Side-chain replacements in an antibody Fv against UPF0122 protein BHW43_09035

The target was UPF0122 protein BHW43_09035 from Phascolarctobacterium: MSAEEIFAQRMRLGRLFDIYGGLLTAKQKQCLGLYFYDDLSLSEISEELGVSRQAVHDLLKRVEQLLERYEASLKVLSREEELHAKLQQAIDLLETPDEAKKDEAVQMLKELCNEGR

The starting binder was an antibody Fv: VH: EVQLVESGGGLVQPGGSLRLSCAASGFNIFNRNINWVRQAPGKGLEWVGEIRNRGNSYTTHYAESVKGRFTISRDDSKNSLYLQMNSLKTEDTAVYYCARLGHIEPFGIRSRRGKAPWGQGTTVTVSS VL: DIVMTQTPLSLSVTPGQPASISCKSSQSLVDSNGINKLNWVLQKPGQSPQRLIYEASNRDSGVPDRFSGSGSGTDFTLKISRVEAEDVGVYYCMQLYSPATFGQGTKLEIK

This is the structural model for those sequences.
């Protein structure tokens, strides 16, 4: 796995934890908090929690799968990313001195307001 | 290793513009509050602004001295932040740092082992 | 803005002697969880700033135990029980109750 792929996968897991972390057990929250917010290695987490490094690794993999199942069903991250992309498009249009693009941006924003129902 | 690296400093004339970058490694910037802090020659530290984490909707805040002239943005795909500085004045001359100044308590989990890295700084000189 | 006032602004200390730096804020730094949002930062000559103490009294990893922070609300103190040559630099208190503000700094020198 390339360095770029490892970074992207860590970034995605961190985003999912940020969104769905309230649904995790206390032990799962603690472990992922140490990993993503304290920047601890698996070995450091192992020492902190009093479990083997393999147990930490297995817990992280299990929680990753759980968070992906939440996202597959609830799609909070994907909807958030889609909304952001559409808002950015509207901003880009409004920053162009073009009356037709201004109208296009307004139409996009009106459609987004209807979707948010 | 948790690290922040600033770049983009240089010499610019009053009224000019400059864009600074802050590249993060060893952690993801989207779930952190990142701050810009500057230090004029021979002076103390002055907070410039922040961008907050996703849980706080990435809101930005600025010191009154730079509000309206400076803008913080981010690019999650590059794990980086930017400080766009417009309408620069001679009093903006400083070393600019990006830094994680505090830690966050996600989901009520109190962590006291969080790191607070500062970058090495990048120098901005605003002069005729 | 929360104003942070440090005293003294300059301190010259014989090695092995104690040093004390006061920091006062214009309003309470205690958050809704009872946490004092006050940090101490050291900038050694030619270096970037580094955090020493967070939340008034907690030493960062690797900070010698001769450094201690105390205080609550609006009045905070950083103490160095026995100053060493490596302690030279500028010490800042910094609040994180709102958008950050720094004290003016206290320059510590060795006599």

Binder residues carry the prefix H: (heavy chain) or L: (light chain), target residues carry none, and numbering is sequential along each chain. The site was mostly helical and met only the heavy chain. It mixed hydrophobic and aromatic residues (Phe7, Met11, Phe17, Phe36, Tyr37) with acidic ones (Asp18, Asp38, Asp39, Glu48, Glu80).

All structures and outcomes came from computational prediction, and none was measured. Each mutant was built on and compared with the reference, the best design up to that point.

The first mutant, with asparagine in place of H:Arg54 and histidine in place of H:Lys115, was likely a poorer binder than the reference. In CDR-H2, H:Arg54 had lain against Asp18 and Ile19 and formed salt bridges with Asp18 and Glu80, whereas H:Lys115 in CDR-H3 only grazed Asp39. The mutant could not be placed reliably on the target. Lost salt bridges were a plausible cause, although the replacements were not separated.

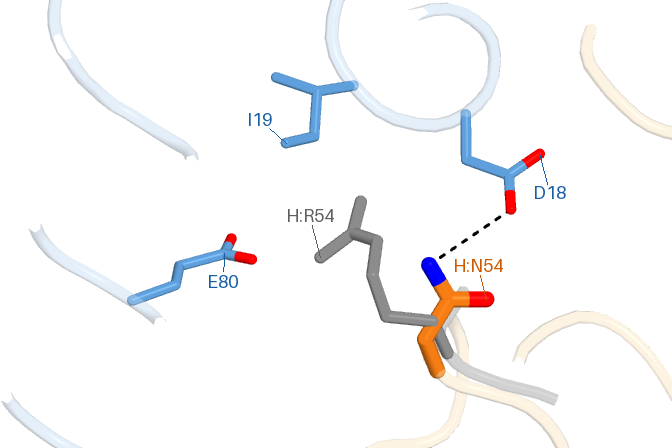
Asparagine (orange) in place of H:Arg54 (gray), with target residues Asp18, Ile19 and Glu80 in blue. Dashes in these pictures mark polar contacts in a single prediction; the text counts only contacts that most of the models share.

With proline in place of H:Phe107 and threonine in place of H:Ser111, the predicted grip was looser than before. In CDR-H3, the phenylalanine had covered Phe17, Asp18, Gly21, Gly22 and Lys29, and the serine had hydrogen-bonded to Asp38. Glycines leave a helix surface open to a flat ring, which proline would imitate poorly. No dependable complex emerged, however, and either replacement could have been responsible.

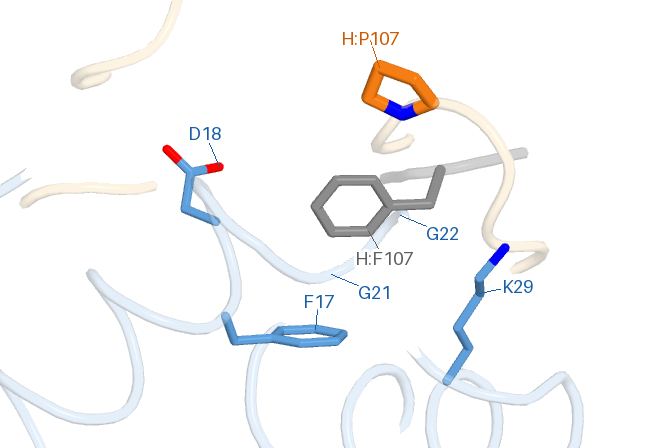
Proline in place of H:Phe107, with Phe17, Asp18, Gly21, Gly22 and Lys29.

The binder bearing valine in place of H:Arg32 and lysine in place of H:Arg113 was predicted to engage the target less tightly. From CDR-H1, H:Arg32 had hydrogen-bonded to the backbone of Phe36 and Tyr37 and paired with Asp39. In CDR-H3, H:Arg113 had touched Leu40 and paired with Glu48. The mutant's position was uncertain, but valine, which loses both charge and side-chain hydrogen bonding, was the more drastic change.

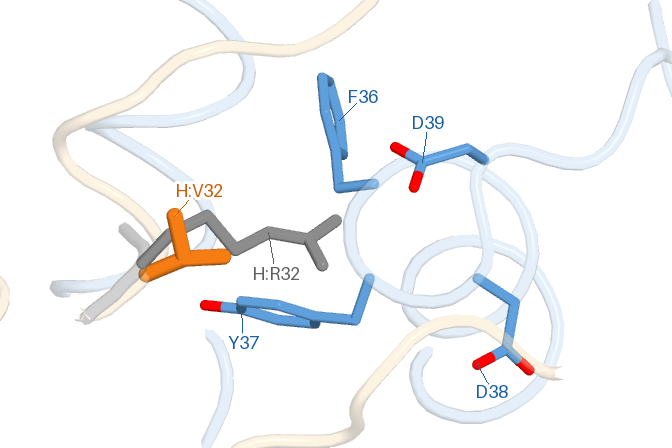
Valine in place of H:Arg32, laid onto the earlier design's pose, with Phe36, Tyr37, Asp38 and Asp39.

When the binder carried asparagine in place of H:Tyr58, its predicted affinity fell. This CDR-H2 tyrosine had only brushed Arg15, and the mutant gave no trustworthy arrangement, so the contacts did not explain the loss.

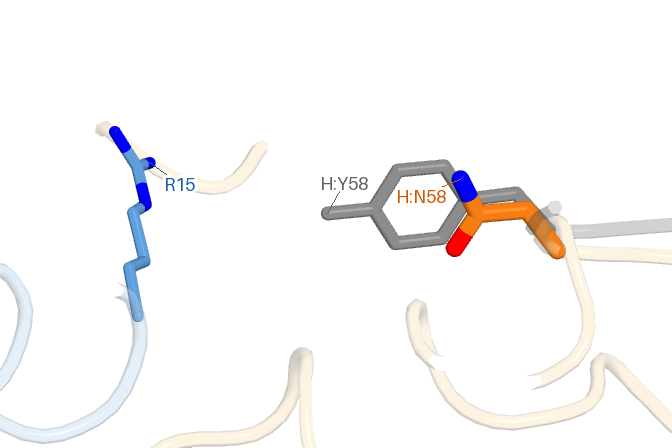
Asparagine in place of H:Tyr58, with Arg15.

Lysine in place of H:Arg54 likely made a poorer binder than the reference. The charge was preserved, yet no convincing binding geometry remained. Arginine's broad guanidinium group may have spanned Asp18 and Glu80 in a way that neither lysine's single amine nor the earlier asparagine could.

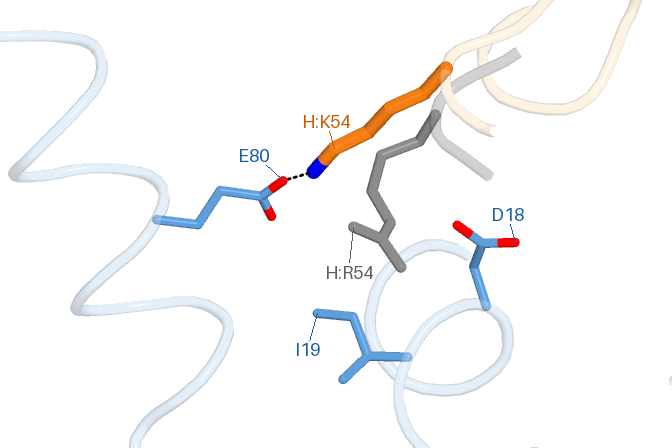
Lysine in place of H:Arg54, with Asp18, Ile19 and Glu80.

With leucine in place of H:Asn28, the modelled grip was far tighter than before. The CDR-H1 asparagine had touched only Met11, while leucine nestled among Phe7, Arg10, Met11 and Phe36. This largely nonpolar patch probably suited a hydrocarbon side chain, which can be buried without the cost of stripping water from an amide. The mutant became the reference.

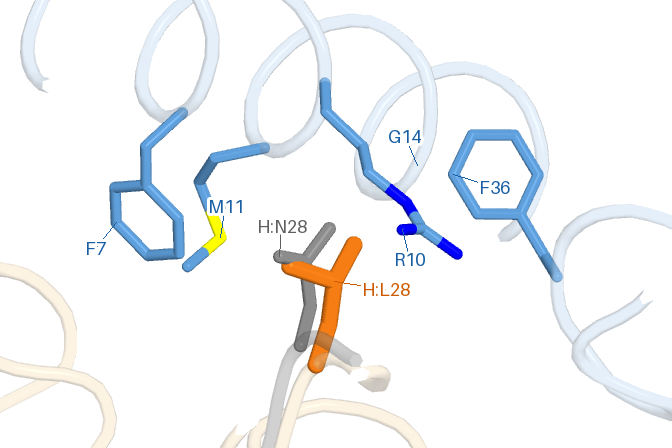
Leucine in place of H:Asn28, with Phe7, Arg10, Met11, Gly14 and Phe36.

The binder bearing phenylalanine in place of H:Asn31 and arginine in place of H:Pro106 was predicted to engage more tightly than the reference. Both old residues had rested on Tyr37. The new CDR-H1 ring kept that contact and reached Gly14, Phe17 and Phe36. The CDR-H3 arginine also kept it, adding a salt bridge and a hydrogen bond to Asp18, the latter to its backbone. Elsewhere, H:Arg112 and H:Arg113 gained backbone hydrogen bonds to Asp38, while the losses included the salt bridge from H:Asp76 to Arg15. Neither replacement could be credited alone, and both were carried forward.

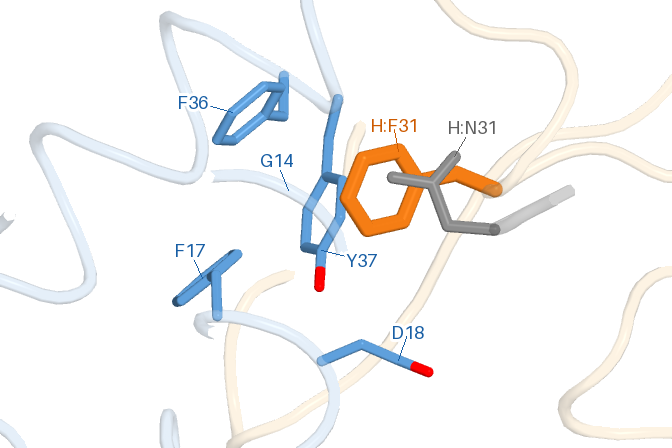
Phenylalanine in place of H:Asn31, with Gly14, Phe17, Asp18, Phe36 and Tyr37.

With valine in place of H:Phe30, computed affinity dropped. The CDR-H1 ring had stretched across Met11, Arg15 and Asp18, but valine reached only Asp18, and H:Leu28 lost touch with Arg10. The smaller side chain apparently covered too little of this helix.

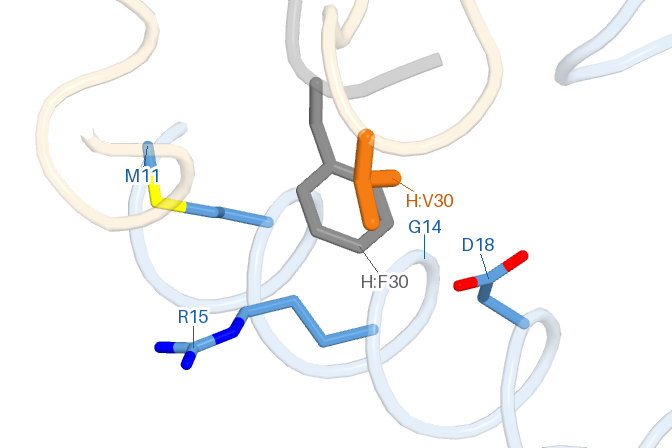
Valine in place of H:Phe30, with Met11, Gly14, Arg15 and Asp18.

Asparagine in place of H:Ser111 was likely on par with the reference. Serine by now simply leaned on Tyr37. Asparagine did likewise and added hydrogen bonds to Asp38 and the Tyr37 backbone. These may only have repaid the cost of displacing water, and serine was retained.

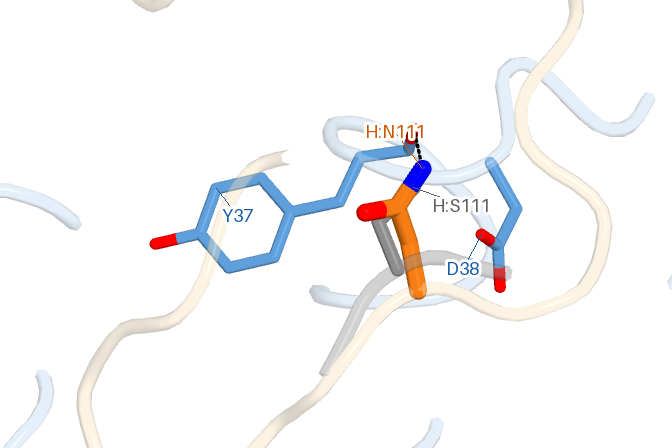
Asparagine in place of H:Ser111, with Tyr37 and Asp38.

With lysine in place of H:Arg106 and histidine in place of H:Lys115, the predicted grip was about as tight as before. Lysine reproduced arginine's contacts with Asp18 and Tyr37, suggesting that either long cation served here. Histidine, like its predecessor, only skimmed Asp38 and Asp39. Neither replacement was kept.

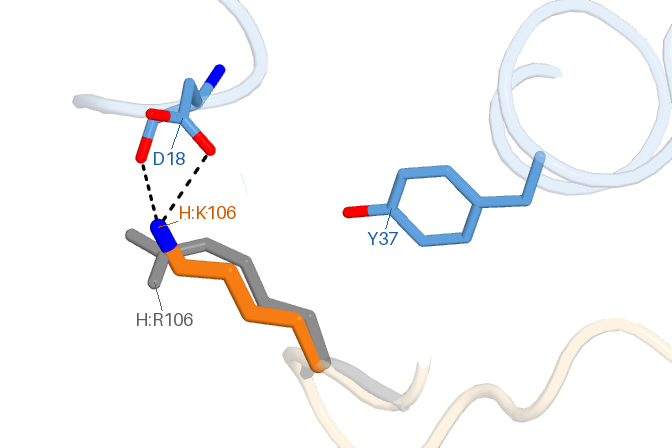
Lysine in place of H:Arg106, with Asp18 and Tyr37.

The binder bearing glutamine in place of H:Phe31 and alanine in place of H:Gly114 was expected to engage about as tightly as the reference. Glutamine gave up Phe17 and Tyr37 but stayed against Phe36 and hydrogen-bonded to Asp18 and the Gly14 backbone, so polar contacts may have compensated for aromatic packing. In CDR-H3, alanine preserved glycine's backbone hydrogen bond to Asp38. The reference was unchanged.

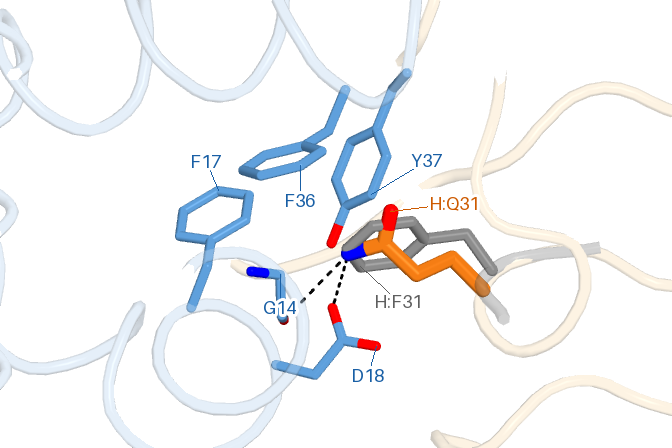
Glutamine in place of H:Phe31, with Gly14, Phe17, Asp18, Phe36 and Tyr37.

When the binder carried lysine in place of H:Phe27, its predicted affinity declined. Phenylalanine had scarcely met Asp39, whereas lysine lay against it, so the contacts offered no explanation. The ring may instead have supported the shape of CDR-H1.

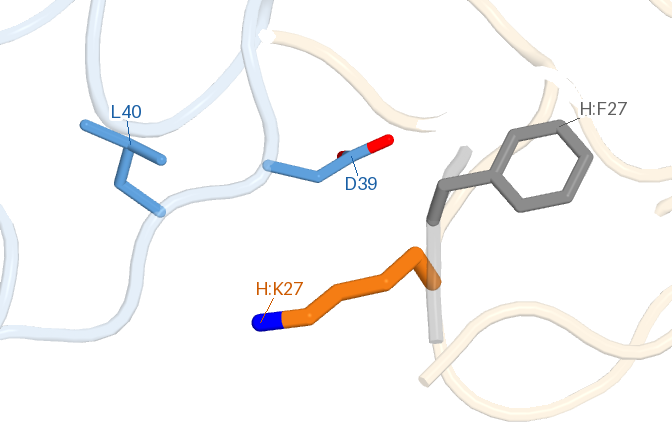
Lysine in place of H:Phe27, with Asp39 and Leu40.

Valine in place of H:Phe31, together with glycine in place of H:Ser111, likely gave a poorer binder. Valine retained only Tyr37 among the ring's partners, and glycine hardly reached Tyr37 or Asp38. The neighbouring H:Arg32 also lost its bonds to Asp39 and the Phe36 backbone. Both replacements reduced packing, so this mutant alone could not apportion the loss.

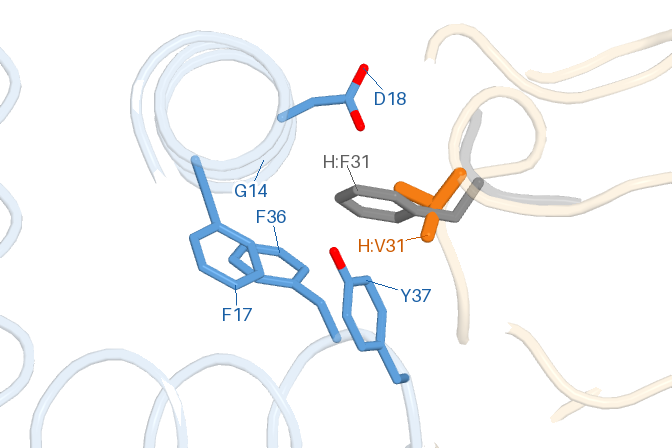
Valine in place of H:Phe31, with Gly14, Phe17, Asp18, Phe36 and Tyr37.

With glycine in place of H:Arg113, the modelled grip was no tighter or looser than before. The salt bridge to Glu48 disappeared, as did backbone hydrogen bonds from this residue and H:Gly114 to Asp38. However, H:Arg112 formed a new salt bridge with Asp38, perhaps making up the difference. The reference kept its arginine.

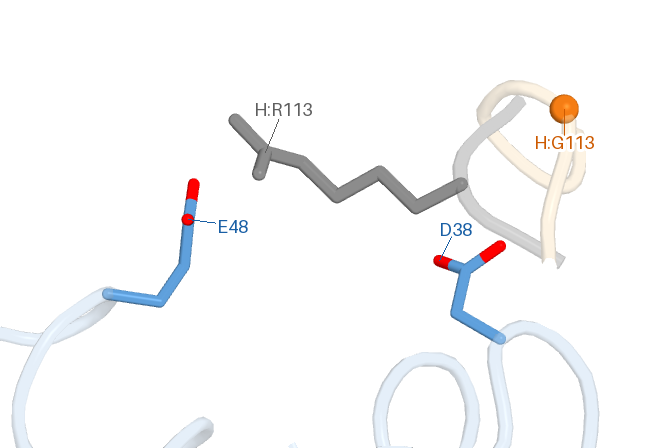
Glycine in place of H:Arg113, with Asp38 and Glu48.

The binder bearing only valine in place of H:Phe31 was predicted to engage less tightly than the reference. Valine made just glancing contact with Phe36 and Tyr37, and H:Arg32 again lost its bonds to Asp39 and the Phe36 backbone. Since phenylalanine and glutamine both extended to Gly14, reach seemed more important here than hydrophobicity alone.

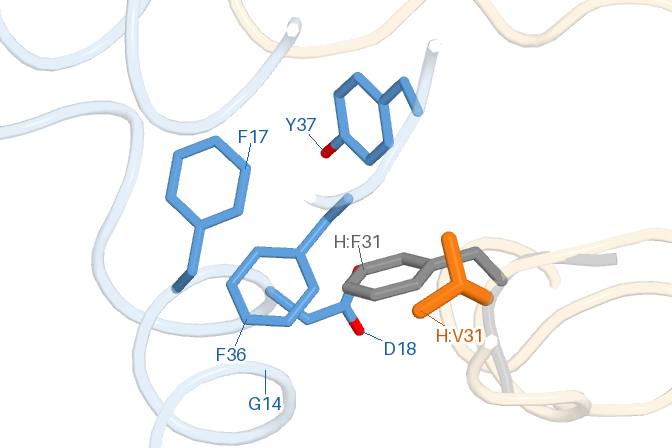
Valine in place of H:Phe31, with Gly14, Phe17, Asp18, Phe36 and Tyr37.

When the binder carried isoleucine in place of H:Arg32, its expected affinity fell. Isoleucine made no lasting target contact, and a new hydrogen bond from H:Arg100 to the Tyr37 backbone apparently did not compensate. Like the earlier valine, this nonpolar side chain could neither donate hydrogen bonds to the backbone of Phe36 and Tyr37 nor pair with Asp39.

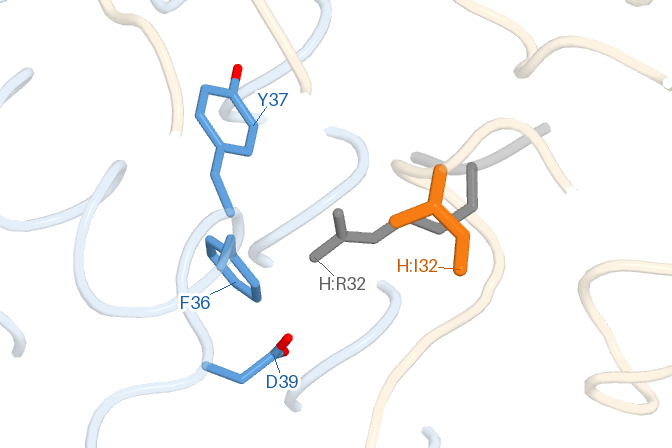
Isoleucine in place of H:Arg32, with Phe36, Tyr37 and Asp39.

The best design overall carried H:Leu28, H:Phe31 and H:Arg106. Its interface was modelled with confidence, and it was predicted to bind far better than the start.

Its sequence was: VH: EVQLVESGGGLVQPGGSLRLSCAASGFLIFFRNINWVRQAPGKGLEWVGEIRNRGNSYTTHYAESVKGRFTISRDDSKNSLYLQMNSLKTEDTAVYYCARLGHIERFGIRSRRGKAPWGQGTTVTVSS VL: DIVMTQTPLSLSVTPGQPASISCKSSQSLVDSNGINKLNWVLQKPGQSPQRLIYEASNRDSGVPDRFSGSGSGTDFTLKISRVEAEDVGVYYCMQLYSPATFGQGTKLEIK

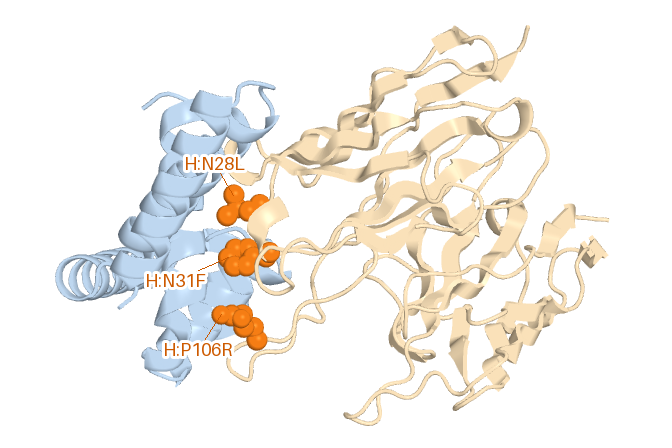
The whole final complex, with the target pale blue, the binder pale orange and the side chains that differ from the start as orange spheres.

The predictions favored a CDR-H1 that covered the target's nonpolar helical surface: leucine at H:28 against Phe7, Met11 and Phe36, a large ring at H:30, and a far-reaching side chain at H:31, either phenylalanine or glutamine. They also favored positive charges facing the acids, with arginine at H:32 for Asp39 and the nearby backbone, arginine at H:54 for Asp18 and Glu80, and arginine or lysine at H:106 for Asp18. H:Phe107 appeared worth keeping, although it was changed only as part of a pair.

The replacements to avoid were valine at H:30 or H:31, aliphatic residues at H:32 and even the conservative lysine at H:54. The rings of H:Phe27 and H:Tyr58 were best left in place despite their slight target contact. Positions H:111 and H:113 to H:115 tolerated some change, but extra hydrogen bonds at H:111 brought no predicted gain.